# Tuning a nanobody against a Streptomyces ATP-grasp protein

The starting design is a 125-residue nanobody that sits with its CDR2 and CDR3 loops against an ATP-grasp domain-containing protein from Streptomyces. All structures and outcomes here are computed; none comes from a binding measurement.

Target: MDALDVALLEPSDDWLASLPFEYTGRRIAMATLGEARCLSRPAFVKPPSDKSFPAAVYASGCCLPTGPELSLDVPVQISDVVTWAAEFRLYLLDGEVRTGSQYATFGRLDAERLDGHRYEDAVLKFADDLLATYGGSLPSAVVVDIGLLATPEHGATDQWAVVEANMAWFSNCYAADPDQVLDVVLRSAGPREQMTERDRRFCHVIEDTHLAR

Starting nanobody: DVQLVESGGGLVNPGGSLRLSCAASGRNFNLNVAGWFRQAPGKEREFVVAIINGIELNDAVSLEGRFTISRDNAKNTVYLQINSLRPEDTAVYYCASREGGRRYNVPEPGGYDYWGQGTLVTVSS

Computed backbone of the complex, before any changes:
């Protein structure tokens, strides 16, 4: 057994696209950049984690970036354009919400702790329902963002949906409880031999030569 | 096993419209990835349009927006709507689908696991 390796828990890139419409409130597809250039209508397009181009609404596929450095084979996420009345970041550990924060109101930064929030009960009810069915498809320690859908005609609706899942060890915590955040972060990053069997498929291992002491 | 059966081909006048159908049978599954290809006499099979989880992808430059794909989940069927038909649209049209998986090669025939037998569309000159 060589030197100790650090493992990082990450949700799968296609987790969001695998959820039913009832949990996403919008159509979502994984495709390649080359395939996304075939879009004939406005869509939200998100690049791979290396941020090779801006995650944004593009009017059509012809508006997506091109260039010799940008491989047409890289995966991208495509989704319908929606509006969020409110967005919340939830820190999850072992299938439970440990802490969370609102982070946006109609796309503008608006940090407010989840505990005591007017939406607390609705957020927790949606999260519990989601996790009861799909929690096994996530790492044991992860961040999930959820939001309240809005329409131009009526503003906030009563429909909640998943915005995205993110690794816990690299996410802004906003107004979440820092002690609870730390517990989730510490599970999400650590020596590979300490990861459980159920988390192994979510592990991204950093080579020993990259570990800073 | 999945079987794809195309229908709706035939002889049509230029400027007309035609709707092709592709019904999936065998296993009961959603056609989350489905596409249409065509092959004109003496030419290679070419991509027309695809749908991935309800999102339409097409070669809008060469097809000028005349081709639209849609899906009817209740009938487990995908459709190709062809408008403003031209003689150069004369071809055998093939439906294709992919079972499961997360890697898509939508414009390439190799990205699809199942193919129909094709339906001939002839546009009179």
């Amino acid at each position: 057994m060589d030197a100790l390796d650090v493992a990082l828990l990450e949700p799968s890139d296609d987790w969001l696209a695998s959820l039913p419409f009832e949990y996403t409130g919008r159509r979502i597809a994984m495709a390649t950049l080359g395939e996304a250039r075939c879009l004939s209508r406005p869509a939200f397009v998100k690049p791979p984690s290396d941020k090779s181009f801006p995650a944004a609404v593009y009017a059509s596929g012809c508006c997506l970036p091109t260039g010799p450095e940008l491989s047409l084979d890289v995966p991208v996420q495509i989704s319908d354009v929606v509006t969020w009345a409110a967005e919340f970041r939830l820190y999850l550990l072992d299938g439970e919400v440990r802490t969370g924060s609102q982070y946006a109101t109609f796309g503008r930064l608006d940090a407010e702790r989840l505990d005591g929030h007017r939406y607390e009960d609705a957020v927790l009810k949606f999260a519990d329902d989601l996790l009861a069915t799909y929690g096994g498809s996530l790492p044991s320690a992860v961040v999930v963002d959820i939001g309240l859908l809005a329409t131009p005609e009526h503003g906030a609706t009563d429909q909640w949906a998943v915005v995205e899942a993110n690794m816990a060890w690299f996410s802004n915590c906003y107004a979440a409880d820092p002690d609870q955040v730390l517990d989730v972060v510490l599970r999400s990053a650590g020596p590979r031999e300490q990861m459980t069997e159920r988390d192994r498929r979510f592990c991204h291992v950093i080579e020993d030569t990259h570990l800073a002491r | 096993d999945v079987q794809l059966v195309e229908s709706g081909g035939g002889l049509v006048n230029p400027g007309g419209s035609l709707r092709l159908s592709c019904a999936a049978s065998g296993r009961n599954f959603n056609l989350n990835v489905a596409g249409w290809f065509r092959q004109a006499p003496g030419k290679e099979r070419e991509f027309v349009v695809a749908i991935i989880n309800g999102i339409e992808l097409n070669d809008a430059v060469s097809l000028e927006g005349r081709f639209t794909i849609s899906r009817d989940n209740a009938k487990n069927t995908v459709y190709l709507q062809i408008n403003s038909l031209r003689p150069e649209d004369t071809a055998v049209y093939y439906c294709a689908s992919r079972e499961g998986g997360r890697r898509y090669n939508v414009p390439e025939p190799g990205g699809y696991d199942y193919w129909g037998q094709g339906t001939l569309v002839t546009v009179s000159s």

Numbering is sequential along each chain, and residues belong to the nanobody unless marked as the target's.

In CDR2, I52 and I55 cover a hydrophobic patch around target A29, while N53 and G54 hydrogen-bond alongside. L57 and N58 meet the target helix bearing E35 and C38. CDR3 reaches the same helix through N105, V106 and P107, and its R102 pairs with target D14. Each mutant is built from the best design so far, the incumbent, and compared with it.

## CDR2 and its CDR3 neighbours

What does N53G/N58P do in CDR2?

Result: Predicted binding is greatly reduced, and no reliable pose emerges. N53 normally hydrogen-bonds to the backbone of target I28, and N58 pairs backbone to backbone with target C38. Glycine has no side chain and proline no backbone NH, so both links may suffer.

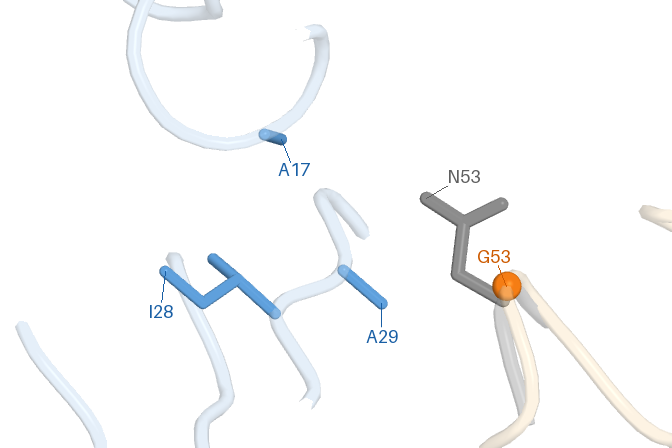
N53G overlaid on the incumbent's pose near target I28 and A29, with the old side chain gray, the new orange and target residues blue. Only one of the repeated predictions is pictured each time, with dashes for its possible hydrogen bonds; the discussion ignores those that don't recur across predictions.

How does I52P/L57F/V106W fare?

Result: It comes out behind in the prediction. The original side chains lie against target A29, E35, C38 and L39. The mutant's placement is uncertain, but proline could distort CDR2, and the aromatic rings could crowd the helix.

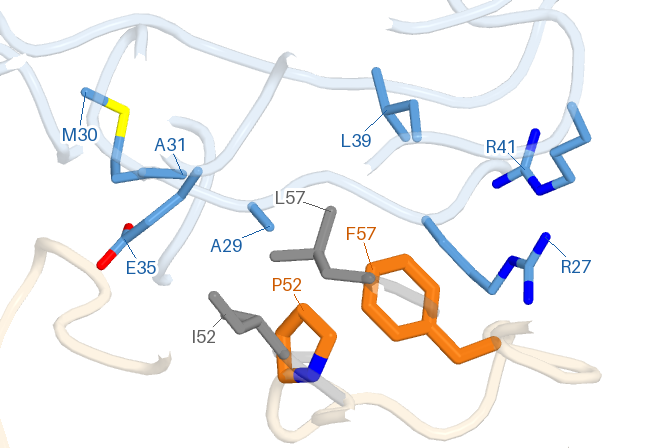
L57F and I52P overlaid on the incumbent's pose, near target A29, E35 and L39.

What about G54Y/R102N, one mutation in each loop?

Result: Computed binding goes down sharply, leaving no dependable pose. Neutral asparagine cannot reproduce R102's salt bridge with target D14, and tyrosine adds bulk where G54's backbone bonds to target R27. Either could be responsible.

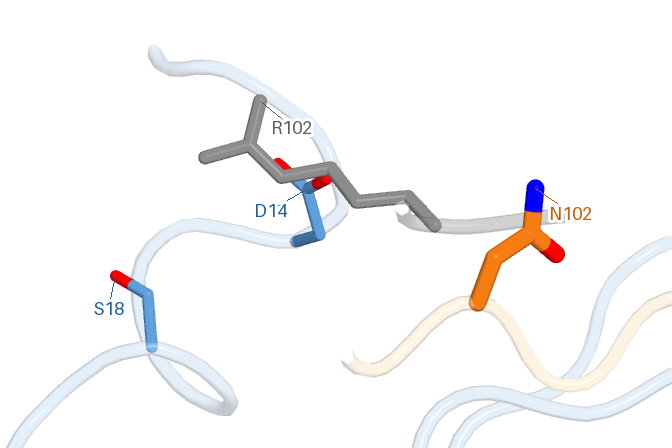
R102N overlaid on the incumbent's pose, beside target D14 and S18.

And if the pairing is G54Y/P107N?

Result: This mutant also falls far behind in the prediction, with its position unresolved. R102 stays, but the proline resting against target E35 is gone. Two losses sharing G54Y cast suspicion on the tyrosine without isolating it.

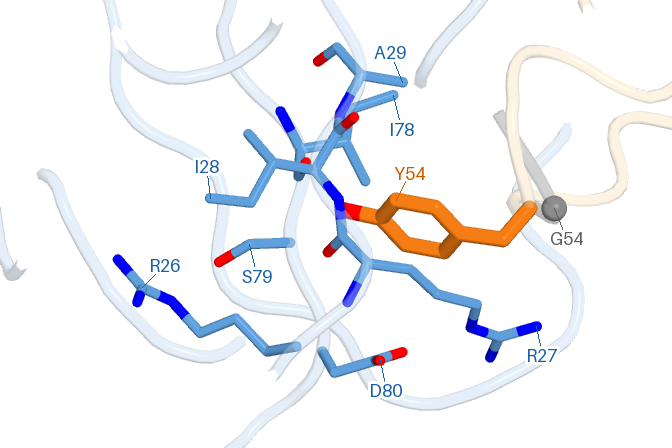
G54Y overlaid on the incumbent's pose, among target R27, I28 and I78.

What comes of L57F/R102K?

Result: Predicted binding is reduced, and the new contacts are uncertain. Both mutations keep the general chemistry, so shape may matter: phenylalanine is broader than the leucine beside target L39, and lysine lacks the forked tip that arginine offers target D14.

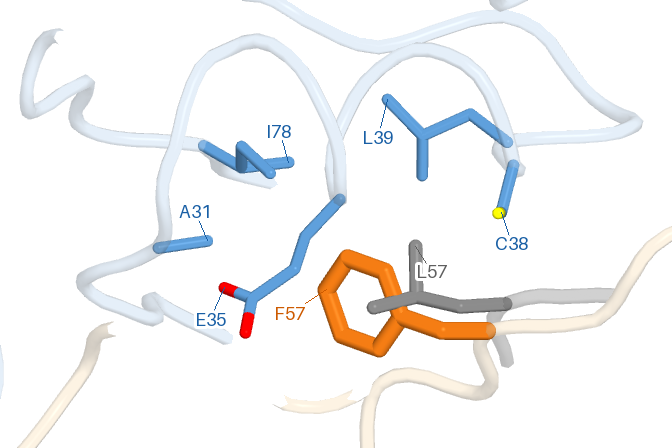
L57F with target E35, C38 and L39.

How do two CDR2 aromatics, N53Y/E56W, perform?

Result: Computed binding drops steeply, with no trustworthy pose. E56 only grazes target C38 and L39, whereas N53 bonds to the backbone of target I28. Losing that small amide may hurt, as may accommodating two large rings.

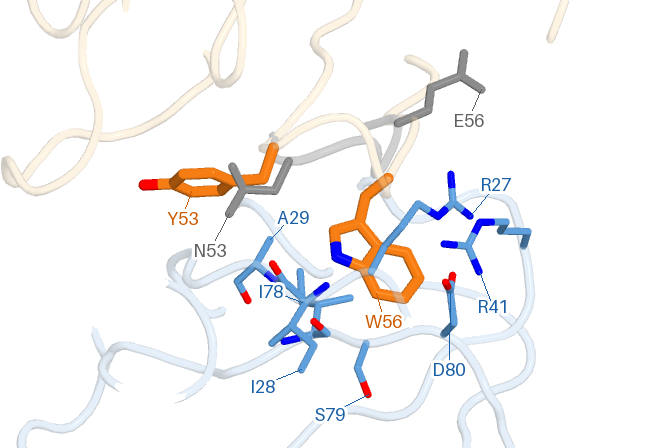
N53Y and E56W overlaid on the incumbent's pose, near target I28, R41 and I78.

What happens with the more polar I55S/V106R?

Result: The prediction puts it far behind and cannot place it reliably. I55 normally nestles among target R27, I28, A29 and I78, a largely nonpolar surface that serine would cover poorly. Arginine replaces a valine next to target E35, but any charge attraction appears insufficient to compensate.

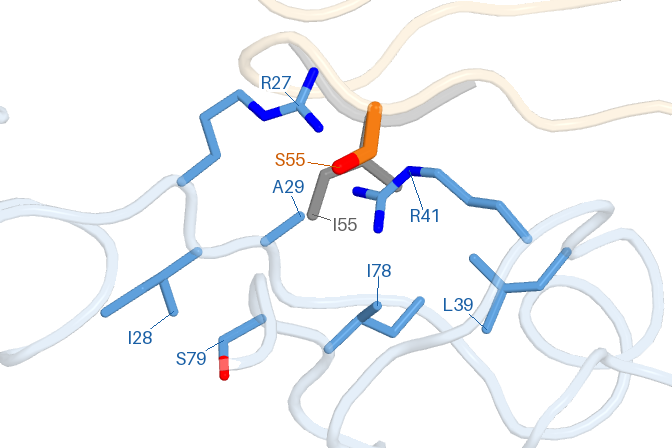
I55S overlaid on the incumbent's pose, facing target R27, I28, A29 and I78.

Where does I52T/N105F land?

Result: Predicted binding is much reduced, and the pose is unsettled. Threonine brings a hydroxyl to I52's contact with the methyl group of target A29, plausibly a poor match. Phenylalanine might also disturb N105's backbone bond to target E35.

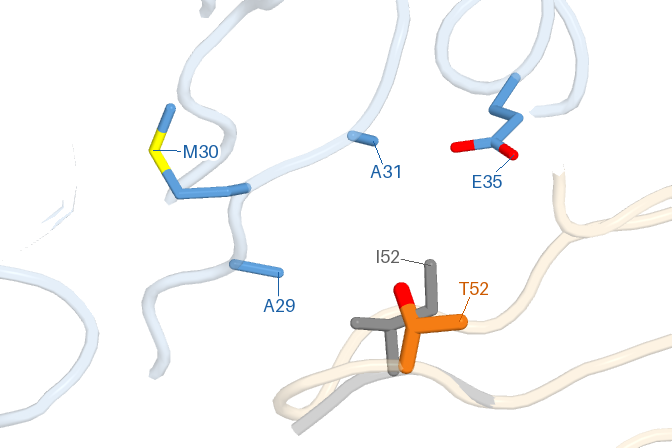
I52T overlaid on the incumbent's pose, near target A29, M30 and A31.

What if both residues stay hydrophobic, as in I55V/V106F?

Result: Computed binding goes far down, without a credible pose. Valine trims a carbon from the contact around target I28 and I78, while phenylalanine enlarges the one at target E35. Hydrophobicity alone seems insufficient, and the starting design remains the incumbent.

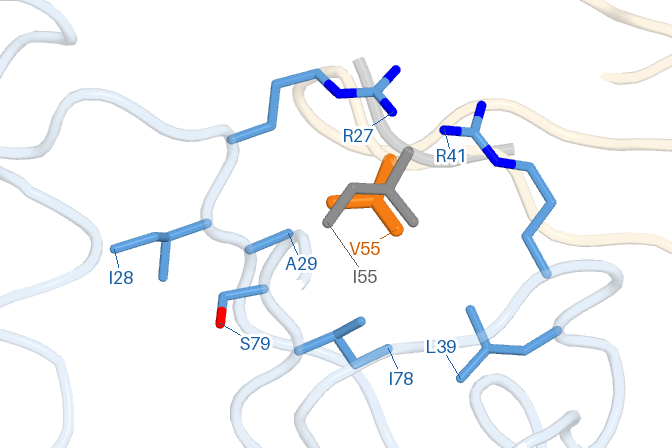
I55V beside target I28, A29 and I78.

## CDR3 and the edges of the site

What does Y104S/P109L change?

Result: Predicted binding is improved, making this the incumbent. Y104 skims target M30, A31, T32 and E35; serine brushes only the last two. Neither residue at 109 makes a lasting contact at this stage. N105 gains a hydrogen bond to target T32, perhaps because the loop settles differently without the ring, though the two mutations cannot be separated.

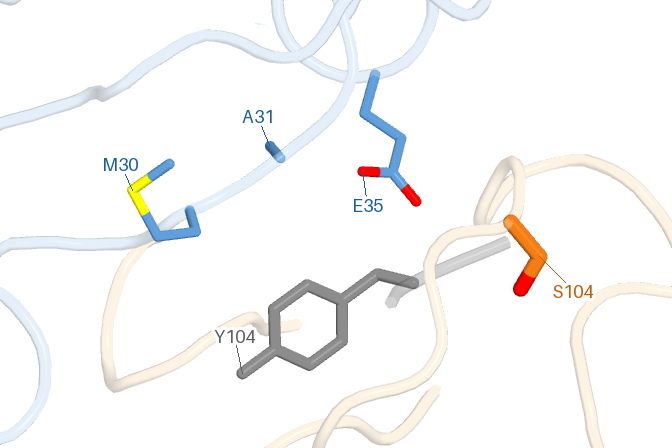
Y104S with target M30, A31 and E35.

How does G54D/R98K/R103Y compare?

Result: It comes out ahead in the prediction, and all three mutations carry forward. R103 hardly reaches target P75, but Y103 hydrogen-bonds to target S12 and lies against target D14, W15 and S18, a mixed surface that plausibly suits a ring tipped with a hydroxyl. D54 keeps the backbone bond to target R27, and K98 the salt bridge to target E35.

The pose also shifts. Framework F47 meets target C38, R102 regains its salt bridge with target D14, and N105 trades its bond with target T32 for the backbone of target S18. Hydrogen bonds from N58 to target S40 and from V106 to target E35 disappear. Y103 is a tempting explanation, but the gain belongs to the trio.

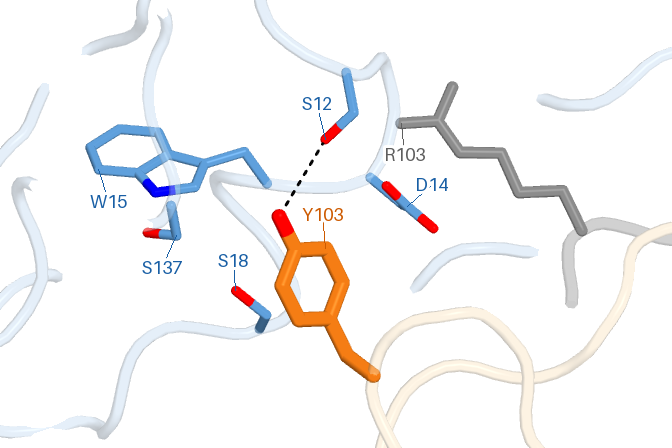
R103Y near target S12, D14, W15 and S18, with the previous binder overlaid on the new pose.

What follows from L57T/N58D/Y103E?

Result: Predicted binding is heavily reduced, and no clear pose forms. Glutamate replaces Y103's ring with a negative charge near target D14, inviting repulsion. Threonine may also weaken L57's contact with target E35 and L39, while aspartate adds charge at the backbone link to target C38.

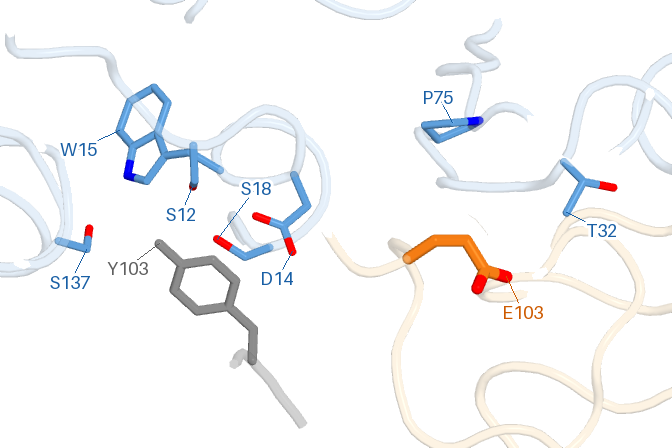
Y103E overlaid on the incumbent's pose, beside target S12, D14 and W15.

What do two CDR3 arginines, E99R/G100R, do?

Result: Computed binding goes up, and the mutant becomes the incumbent. Neither position touches the target consistently, before or after, so contacts do not explain the gain. Longer-range electrostatics or altered loop flexibility are possibilities.

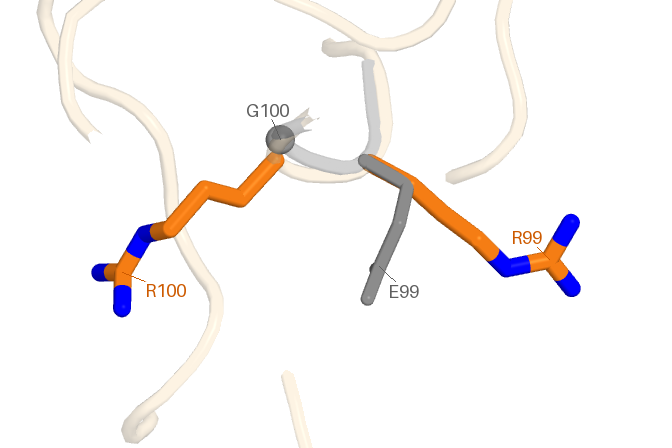
E99R and G100R, with no target residue close enough to draw.

## Where the loops meet the helices

How does E56F/Y103N fare?

Result: It finishes far behind in the prediction, its placement uncertain. E56 has only a glancing contact with target L39, whereas Y103 spreads across target D14, W15 and S18. Asparagine probably cannot cover that surface, though F56 may share the blame.

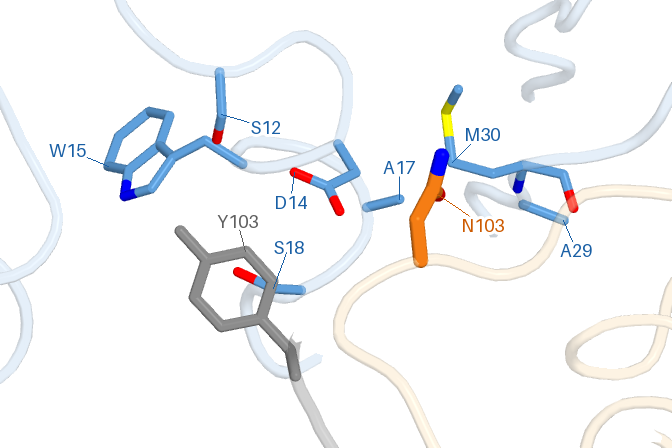
Y103N overlaid on the incumbent's pose, near target D14, W15 and S18.

What about the smaller side chains of L57V/Y103S?

Result: Computed binding goes down a long way. V57 touches target C38 and L39 in place of target E35 and L39, and I52 picks up target E35. S103 merely grazes target S18, giving up the tyrosine's hydrogen bond and broad contact, which is probably the larger cost.

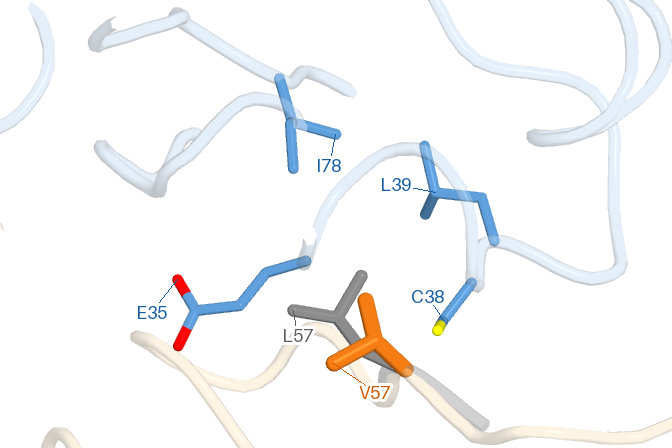
L57V among target E35, C38, L39 and I78.

## The whole interface

The overall best design carries G54D/R98K/E99R/G100R/R103Y/Y104S/P109L. Its predicted binding is greatly improved over the start, and its interface is modelled with confidence.

Final nanobody: DVQLVESGGGLVNPGGSLRLSCAASGRNFNLNVAGWFRQAPGKEREFVVAIINDIELNDAVSLEGRFTISRDNAKNTVYLQINSLRPEDTAVYYCASKRRGRYSNVPELGGYDYWGQGTLVTVSS

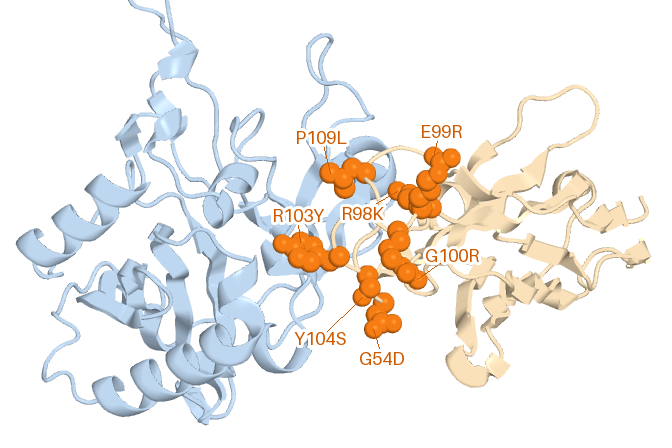
The final complex, with the target pale blue, the binder pale orange and side chains that differ from the start as orange spheres.

In CDR2, the predictions favor closely fitted aliphatic side chains: I52 and I55 over the target strand around A29, and L57 against target E35 and L39. They also favor keeping N53 and N58, which bond to the target's backbone. Position 54 accommodates glycine or aspartate.

In CDR3, they favor tyrosine at 103 against target W15 and its neighbours, with positive K98 and R102 facing target E35 and D14 respectively. Polar N105 and Y112 add hydrogen bonds to target S18 and E35, and in the final model nonpolar V106 and L109 both meet target M30.

Because every mutant combines changes, the cautions are tentative. The predictions disfavor combinations that put proline or large aromatics into CDR2, shorten its hydrophobic side chains, enlarge V106, replace R102, or swap Y103 for a smaller polar or acidic residue.